Side-chain recognition between a nanobody and the sulfur transferase LarE

The target was the bacterial ATP-dependent sacrificial sulfur transferase LarE: MGRVAVAFSGGTDSTLLLRLARDWLGAEHVLALTAVSPSQPAVERAEAEAMARRIGVRHLLIETPELADADYAANPPERCYICKRIILEHLIRRAKNEGFRDVVDGSNADDLSDYRPGLKAAAERAVRAPLAEAGLTKADIRALAAALGLSIHEKPASPCLSSRVPYGEAVTPEKLARIDAAETFLRSLGFRECRVRHHADLARIEVPAGEVARLAAPELRTRVDAHLRELGFRYVALDLRGFRSGSLNEVLLGTGLTGR

The starting binder was a 118-residue nanobody: EVQLVESGGGLVQPGGSLRLSCAASGYTSGIIYVGWYRQAPGKGREFVAAIVLSRITAYADSVKGRFTISRDNSKNTVYLQMNSLRAEDTAVYYCAALVAVGTIEAYWGQGTQVTVSS

Structure prediction before any mutation:
């Protein structure tokens, strides 16, 4: 009889994997492990806890120390590899202490076709990605989740808060808390998809292109400026292009760093 | 050791039918998911149909209403019944399974060719 620990983020991929594991192995043979640190938005932690409760498996929150790692904090282009390595080491250790030999994660087949430093870290530690190994794309996973009656809304990918800091600018708990607070405030104003990019003392706000004009309206822009300044930003800017996936990697492509 | 073997491919005229089989061996009852995928020359592999927990099915939009996936538990075999075949269904068809044998692992078959031409 198999036992498995699932690296569980609360996203669609890991939720499908957790549900399949629970349904097939039984709840008592499945452990959900969620890494927590300042790089995780507070709302995503709460969503992960709620989902694990609904699925009905044991769930542990594991504090991970990636922000104390000097190489991580320097925010190099390989930051995601460093992050995943540290996280997986802690999840694997905790799984072993709980009597679980194997850890799996919810990476999908689309992740295999992209440059994904985290996949390298997982492979080096023999953490399997069963969904990716079976060829399931993001779209396939969403379709299967719907067929299983999982009420996960189609949610855009939500990279960790460290992605809001440009490579080469140090990542600190204080910056991450500031970013999280700023994004939480924007969500409270109805901007459900947003990113606050941290450029030293400048906040560069990204919202979907269709929302740019609404945010810039006099009443909202004044409130947003005042609140983000209170959080510690000196300048607040609105990105006229709007939200686009992969903005950070656009800088790297321009320098040739992601080309290989 | 889990092994998957596809069969049932071949040459068929447009509008015709084929039934593909994916026979699994080396497991006792640990198969969670079986999916069919296809890859046409020069294209990426794409999802076709899946059966989950031996009863819940999902289909790509391009094959809904024409293809039916089913499982015969007594033979550890998953079938893909393909009706109303079209030229664009021409591809190598692969089955993949997620199997719980200590952990959750994926296994792939070697593929079977389906050619639809007049």
């Amino acid at each position: 009889m198999g036992r498995v620990a699932v690296a569980f983020s609360g996203g669609t991929d890991s939720t499908l994997l957790l549900r399949l594991a629970r349904d097939w192995l039984g709840a008592e043979h499945v452990l959900a492990l969620t890494a927590v640190s300042p790089s995780q938005p507070a709302v995503e932690r709460a969503e992960a806890e709620a989902m694990a409760r609904r699925i009905g498996v044991r769930h542990l929150l594991i504090e991970t120390p990636e922000l104390a790692d000097a190489d991580y904090a320097a925010n190099p282009p390989e930051r995601c590899y460093i992050c995943k390595r540290i996280i997986l080491e802690h999840l694997i250790r905790r799984a072993k202490n709980e009597g679980f030999r194997d850890v799996v994660d919810g990476s999908n087949a689309d992740d295999l076709s992209d440059y994904r430093p985290g996949l390298k870290a997982a492979a080096e530690r023999a953490v399997r990605a069963p969904l990716a190994e079976a060829g399931l794309t993001k779209a396939d996973i969403r379709a299967l989740a719907a067929a299983l009656g999982l009420s996960i809304h189609e949610k855009p990918a939500s990279p960790c808060l460290s992605s809001r800091v440009p490579y080469g600018e140090a990542v600190t708990p204080e910056k991450l808390a500031r970013i999280d607070a700023a994004e939480t405030f924007l969500r409270s104003l109805g901007f459900r998809e947003c990113r606050v990019r941290h450029h030293a003392d400048l906040a560069r706000i990204e919202v979907p292109a269709g929302e740019v004009a609404r945010l810039a309206a006099p009443e909202l822009r004044t409130r947003v400026d005042a609140h983000l300044r209170e959080l510690g930003f000196r300048y607040v800017a609105l990105d006229l292009r709007g939200f686009r996936s992969g903005s950070l990697n656009e800088v790297l492509l321009g320098t040739g760093l992601t080309g290989r | 050791e889990v092994q998957l073997v596809e069969s049932g491919g071949g040459l068929v005229q447009p509008g015709g039918s084929l039934r593909l089989s994916c026979a699994a061996s080396g497991y006792t009852s640990g198969i969670i998911y079986v999916g069919w995928y296809r890859q046409a020359p020069g294209k990426g592999r794409e999802f076709v149909a899946a059966i989950v927990l031996s009863r819940i099915t999902a289909y790509a939009d391009s094959v809904k209403g024409r293809f039916t996936i089913s499982r015969d538990n007594s033979k550890n075999t998953v079938y893909l019944q393909m009706n109303s075949l079209r030229a664009e269904d021409t591809a190598v068809y692969y089955c993949a399974a997620l199997v719980a044998v200590g952990t959750i692992e994926a296994y792939w078959g070697q593929g079977t060719q389906v050619t639809v031409s007049s």

Residues are numbered sequentially along each chain, not by an antibody scheme. The site on LarE was largely helical and nonpolar. L20, W24 and L25 formed one side, L144, A147 and L148 another, and the stretch from P130 to L136 a third, with charged residues such as R3, R128 and D140 around them. The nanobody met this surface with all three CDR loops and the framework residues Y37, F47 and W108.

All structures and effects here were computed, so a model's prediction, not an assay, decided each outcome. Each mutant carried two swaps and was compared with the parent, the best design up to that point.

Mutant 1. The binder's swaps were A to W at position 50 in CDR2 and T to V at position 103 in CDR3. A50 had grazed target L144, and T103 had rested against target D102. Predicted affinity decreased sharply, and the model could not place the mutant reliably. Tryptophan may have been too large for the space beside L144, although removing a hydroxyl near an aspartate could also have contributed.

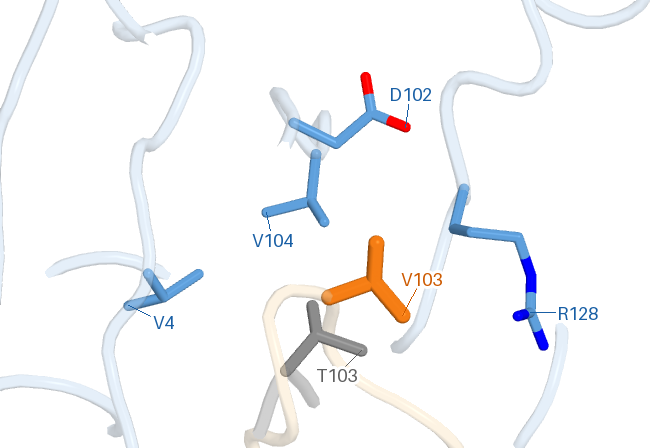
Binder swap T to V at position 103 near target V4, D102, V104 and R128, with the old side chain gray, the new one orange and target residues blue. Dashes in these pictures mark polar contacts in a single prediction; the discussion ignores those that don't recur across predictions.

Mutant 2. Here the binder changed Y to W at position 33 in CDR1 and A to L at position 106 in CDR3. Y33 had lain against target L136 and L144, and A106 against target E133 and A134. The pair came out far behind in the prediction, with no trustworthy arrangement of the complex. Both swaps added bulk where the chains already met, so crowding at either was plausible.

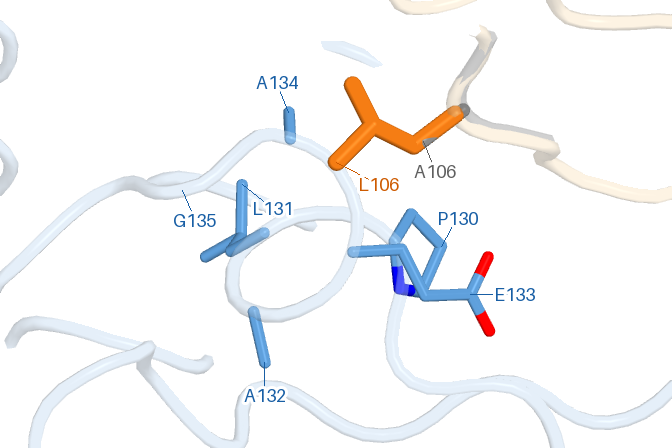
Binder swap A to L at position 106, overlaid on the parent's pose, with target residues P130 through G135.

Mutant 3. Both swaps fell in CDR3: V to L at position 101 and E to R at position 105. V101 had made no lasting contact, while E105 had leaned on target R128. This combination was predicted to boost binding greatly and became the parent. L101 still had no consistent partner, and R105 lay against R128 despite their shared positive charge. Binder A106 gained a backbone hydrogen bond to target E133. The loop may have settled more favorably, but the contacts did not explain so large a gain or show which swap produced it.

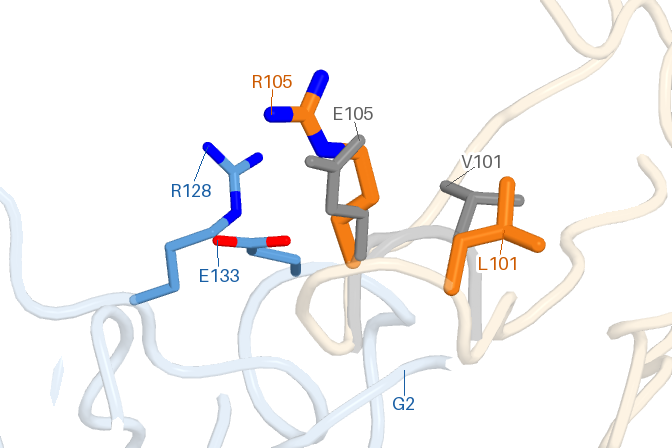
Binder swaps E to R at position 105 and V to L at position 101, with target G2, R128 and E133.

Mutant 4. CDR3 next received A to F at position 100 and R to W at position 105. A100 had touched target L25, and R105 had flanked target R128. The mutant ranked far lower, and its placement was uncertain. Aromatic rings can suit both leucine and arginine neighbors, but one or both may have been too bulky and rigid here.

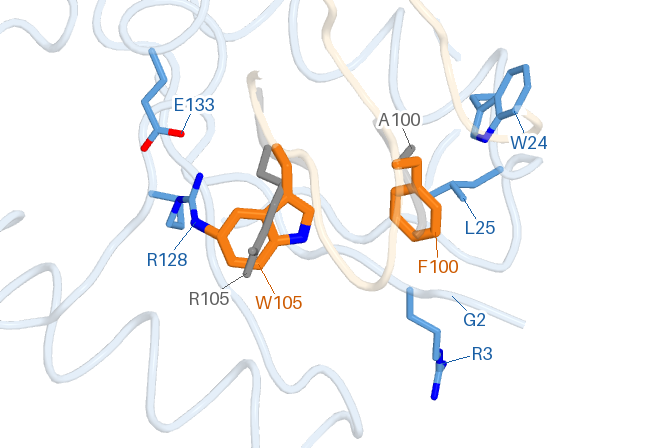
Binder swaps A to F at position 100 and R to W at position 105, with target G2, R3, W24, L25, R128 and E133.

Mutant 5. In CDR2, the swaps were V to F at position 52 and L to I at position 53. V52 had only brushed target L20 and L144, whereas L53 had sat against target D23 and W24. Predicted affinity fell steeply. F52 pressed against L20, L144 and L148, while I53 kept W24 but lost D23. Elsewhere, binder I32 and T103 gained contacts, and binder Y37 shifted from target G135 to L136. The added packing may have come at the cost of a strained fit.

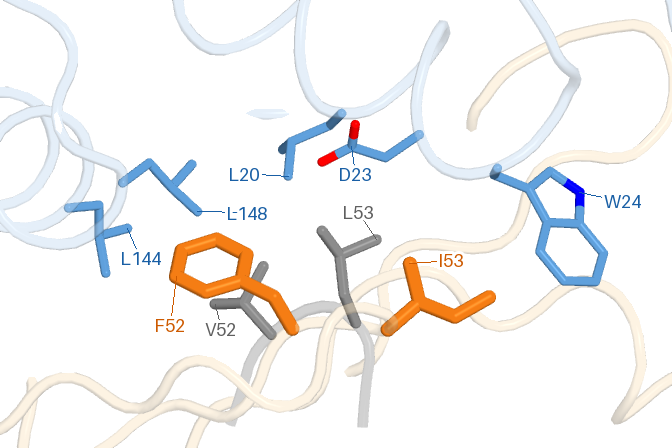
Binder swaps V to F at position 52 and L to I at position 53, with target L20, D23, W24, L144 and L148.

Mutant 6. This binder combined Y to G at position 33 with V to H at position 52. Y33 had covered target L136, and V52 had been at the edge of contact with target L20 and L144. The swaps were predicted to diminish binding severely, and no dependable binding geometry emerged. Glycine removed an entire ring, and histidine brought a polar one toward leucines. Either could have disrupted the nonpolar contact.

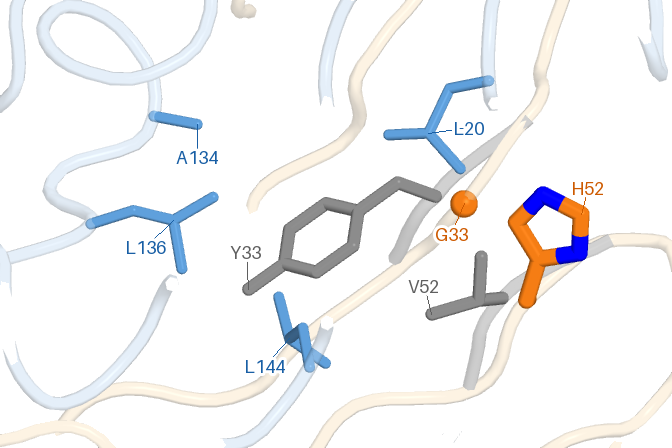
Binder swaps V to H at position 52 and Y to G at position 33, overlaid on the parent's pose, with target L20, A134, L136 and L144.

Mutant 7. The swaps were A to N at position 50 and I to V at position 104. A50 had lightly touched target L144, and the binder's I104, in CDR3, had nestled against target A21 and P130. The prediction put this mutant far behind and left its position on LarE unresolved. Asparagine, like tryptophan earlier, may have needed more room than position 50 offered. Valine, one carbon shorter than isoleucine, may also have left a gap.

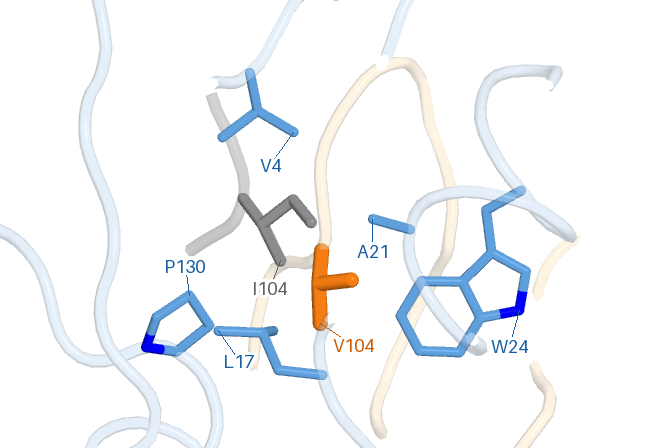
Binder swap I to V at position 104, with target V4, L17, A21, W24 and P130.

Mutant 8. The binder took A to V at position 58 in CDR2 and G to S at position 102 in CDR3. A58 had just reached target L144, and G102 had skimmed target G2, R3 and D102. Predicted affinity increased, and this mutant became the parent. V58 fitted against target A143 and L144, and the binder's S102 hydrogen-bonded to the target's R101. Binder L101 gained a backbone-to-backbone hydrogen bond with target R3. Binder L53 reached target L20 and binder T103 reached target R128, although binder I104 lost target A21. Both small additions plausibly helped, one filling nonpolar space and the other supplying a hydroxyl at a polar edge.

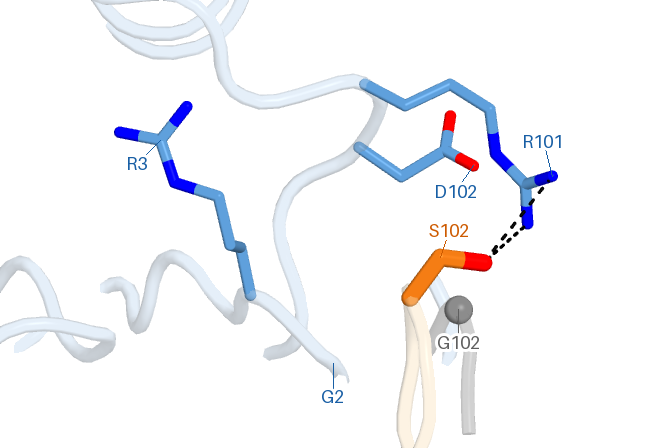
Binder swap G to S at position 102, with target G2, R3, R101 and D102.

Mutant 9. Y to F at position 33 was paired with I to P at position 56 in CDR2. Y33 had contacted target L136 and L144, and I56 had lain across target A147 and L148. The mutant ranked much lower. F33 kept both leucines, but P56 retained only a faint contact with A147. Binder L53 lost target L20 as binder I32 gained it, and binder R55 moved against target L148, close to the like-charged target R19. Proline probably cost packing and reshaped the loop, though a role for the missing tyrosine hydroxyl could not be excluded.

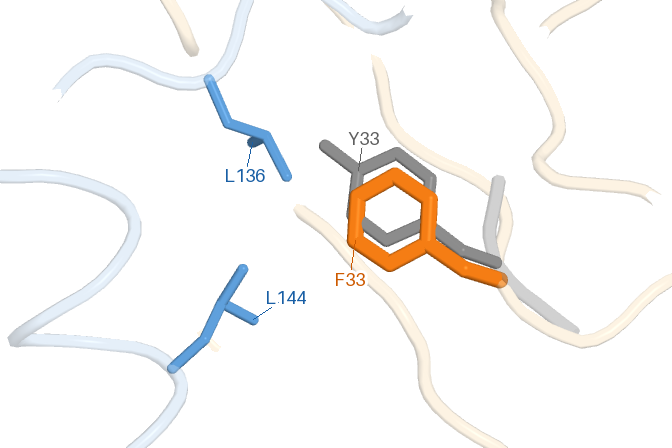
Binder swap Y to F at position 33, with target L136 and L144.

Mutant 10. The swaps were S to T at position 29 in CDR1 and V to Y at position 58. S29 had glanced off target W24, and V58 had rested on target A143 and L144. This pair came out behind in the prediction. T29 made no persistent contact, and Y58 kept both of valine's partners. However, binder Y33 lost L144, and binder S102 lost its bond to target R101. The larger ring may have displaced its neighbors without finding new partners.

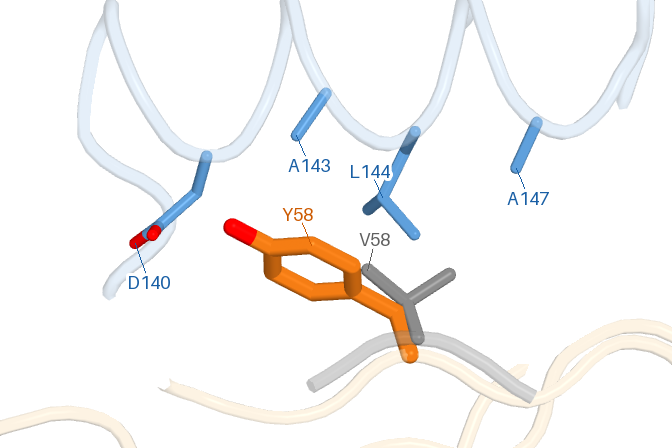
Binder swap V to Y at position 58, with target D140, A143, L144 and A147.

Mutant 11. CDR3 changed L to Y at position 98 and L to V at position 101, the latter restoring the starting residue. L98 had sat against target P130 and A134, and L101 had shared a backbone hydrogen bond with target R3. Predicted affinity dropped heavily, and the model found no convincing complex. Because valine had been compatible with the starting pose, crowding by tyrosine seemed the likelier cause.

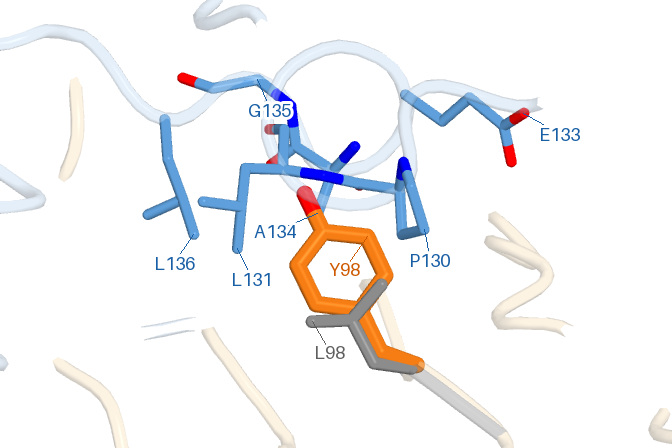
Binder swap L to Y at position 98, overlaid on the parent's pose, with target P130, L131 and E133 through L136.

Mutant 12. Two binder leucines were replaced: L to H at position 53 and L to F at position 98. L53 had spanned target L20, D23 and W24, while L98 had met target P130 and A134. The result ranked far below the parent, with its docking in doubt. A second ring at position 98 strengthened the suspicion of limited space, but polar histidine may also have suited L20 and W24 poorly.

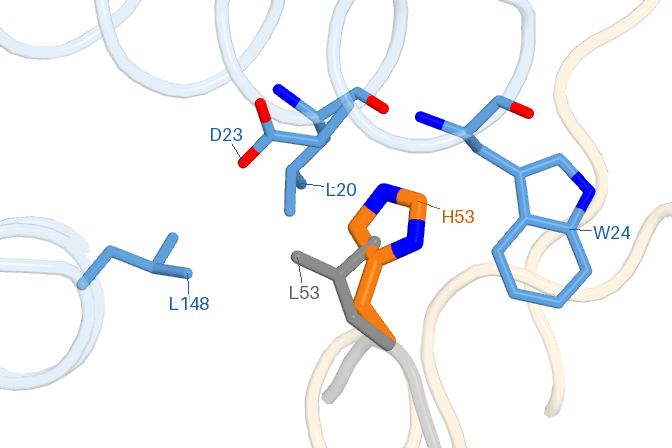
Binder swap L to H at position 53, overlaid on the parent's pose, with target L20, D23, W24 and L148.

Mutant 13. The swaps were S to T at position 54 in CDR2 and A to S at position 106. S54 had made marginal contact with target W24. A106 had adjoined target E133 and A134, bonding to E133 through its own backbone. These changes were predicted to diminish binding greatly. T54 settled against W24, and S106 kept both neighbors and hydrogen-bonded to the backbone of E133. Further along CDR3, L101, S102 and T103 lost their links to target R3, R101 and R128, respectively. The loop may have shifted, but the local contacts gave little reason for so large a decline.

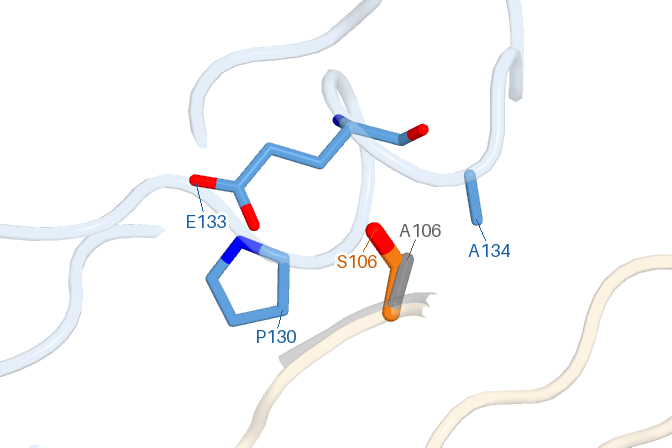
Binder swap A to S at position 106, with target P130, E133 and A134.

Mutant 14. The binder changed S to V at position 29 and L to I at position 98. S29 had been in slight contact with target W24, and L98 had bridged target P130 and A134. Predicted affinity was essentially unchanged, and the parent was retained. V29 had no regular partner, and I98 kept only A134. The same three CDR3 links disappeared as in mutant 13, but binder A100 gained packing and a backbone hydrogen bond with target W24, and binder I104 regained target A21. These gains may have offset the losses. Isoleucine, the same size as leucine, appeared to be tolerated.

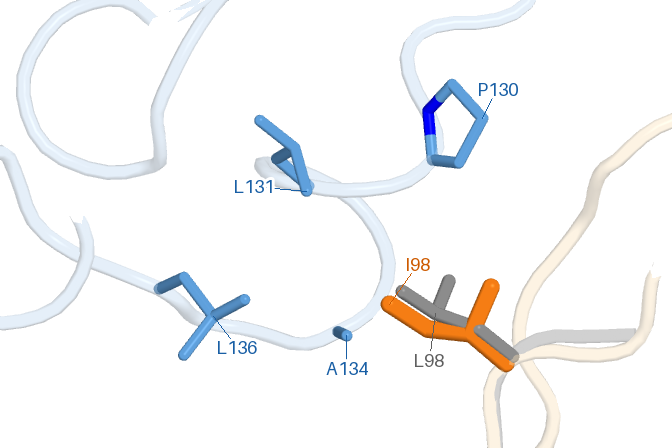
Binder swap L to I at position 98, with target P130, L131, A134 and L136.

Mutant 8 was the best design overall, ranking far higher than the start with a confidently predicted interface. It carried A to V at position 58, V to L at position 101, G to S at position 102 and E to R at position 105.

Its sequence was: EVQLVESGGGLVQPGGSLRLSCAASGYTSGIIYVGWYRQAPGKGREFVAAIVLSRITVYADSVKGRFTISRDNSKNTVYLQMNSLRAEDTAVYYCAALVALSTIRAYWGQGTQVTVSS

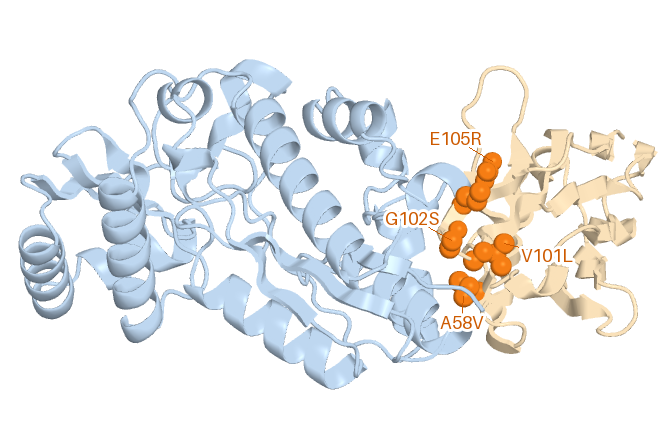
The whole final complex, with the target pale blue, the binder pale orange and side chains that differ from the start as orange spheres.

The predictions favored closely sized nonpolar side chains across this site. On the binder, that meant I32 and L53 against target W24, Y33 against target L136 and L144, and I56 and V58 along the target helix from A143 to L148. In CDR3, it meant leucine or isoleucine at position 98 beside target A134, isoleucine at 104 against target V4 and P130, and alanine at 100 and 106. Framework F47 met target L136 and D140, while Y37 and W108 hydrogen-bonded to the target backbone at A134 and E133. At the polar rim, the favored design had L101 bonded through its backbone to target R3, S102 bonded to target R101 and, despite the like charge, R105 beside target R128.

The predictions argued against larger residues at binder positions 50, 52, 100 and 106, rings at 58 and 98, proline at 56, and replacing Y33 or L53. Because every swap was tested with a partner, these preferences remained inferences from pairs.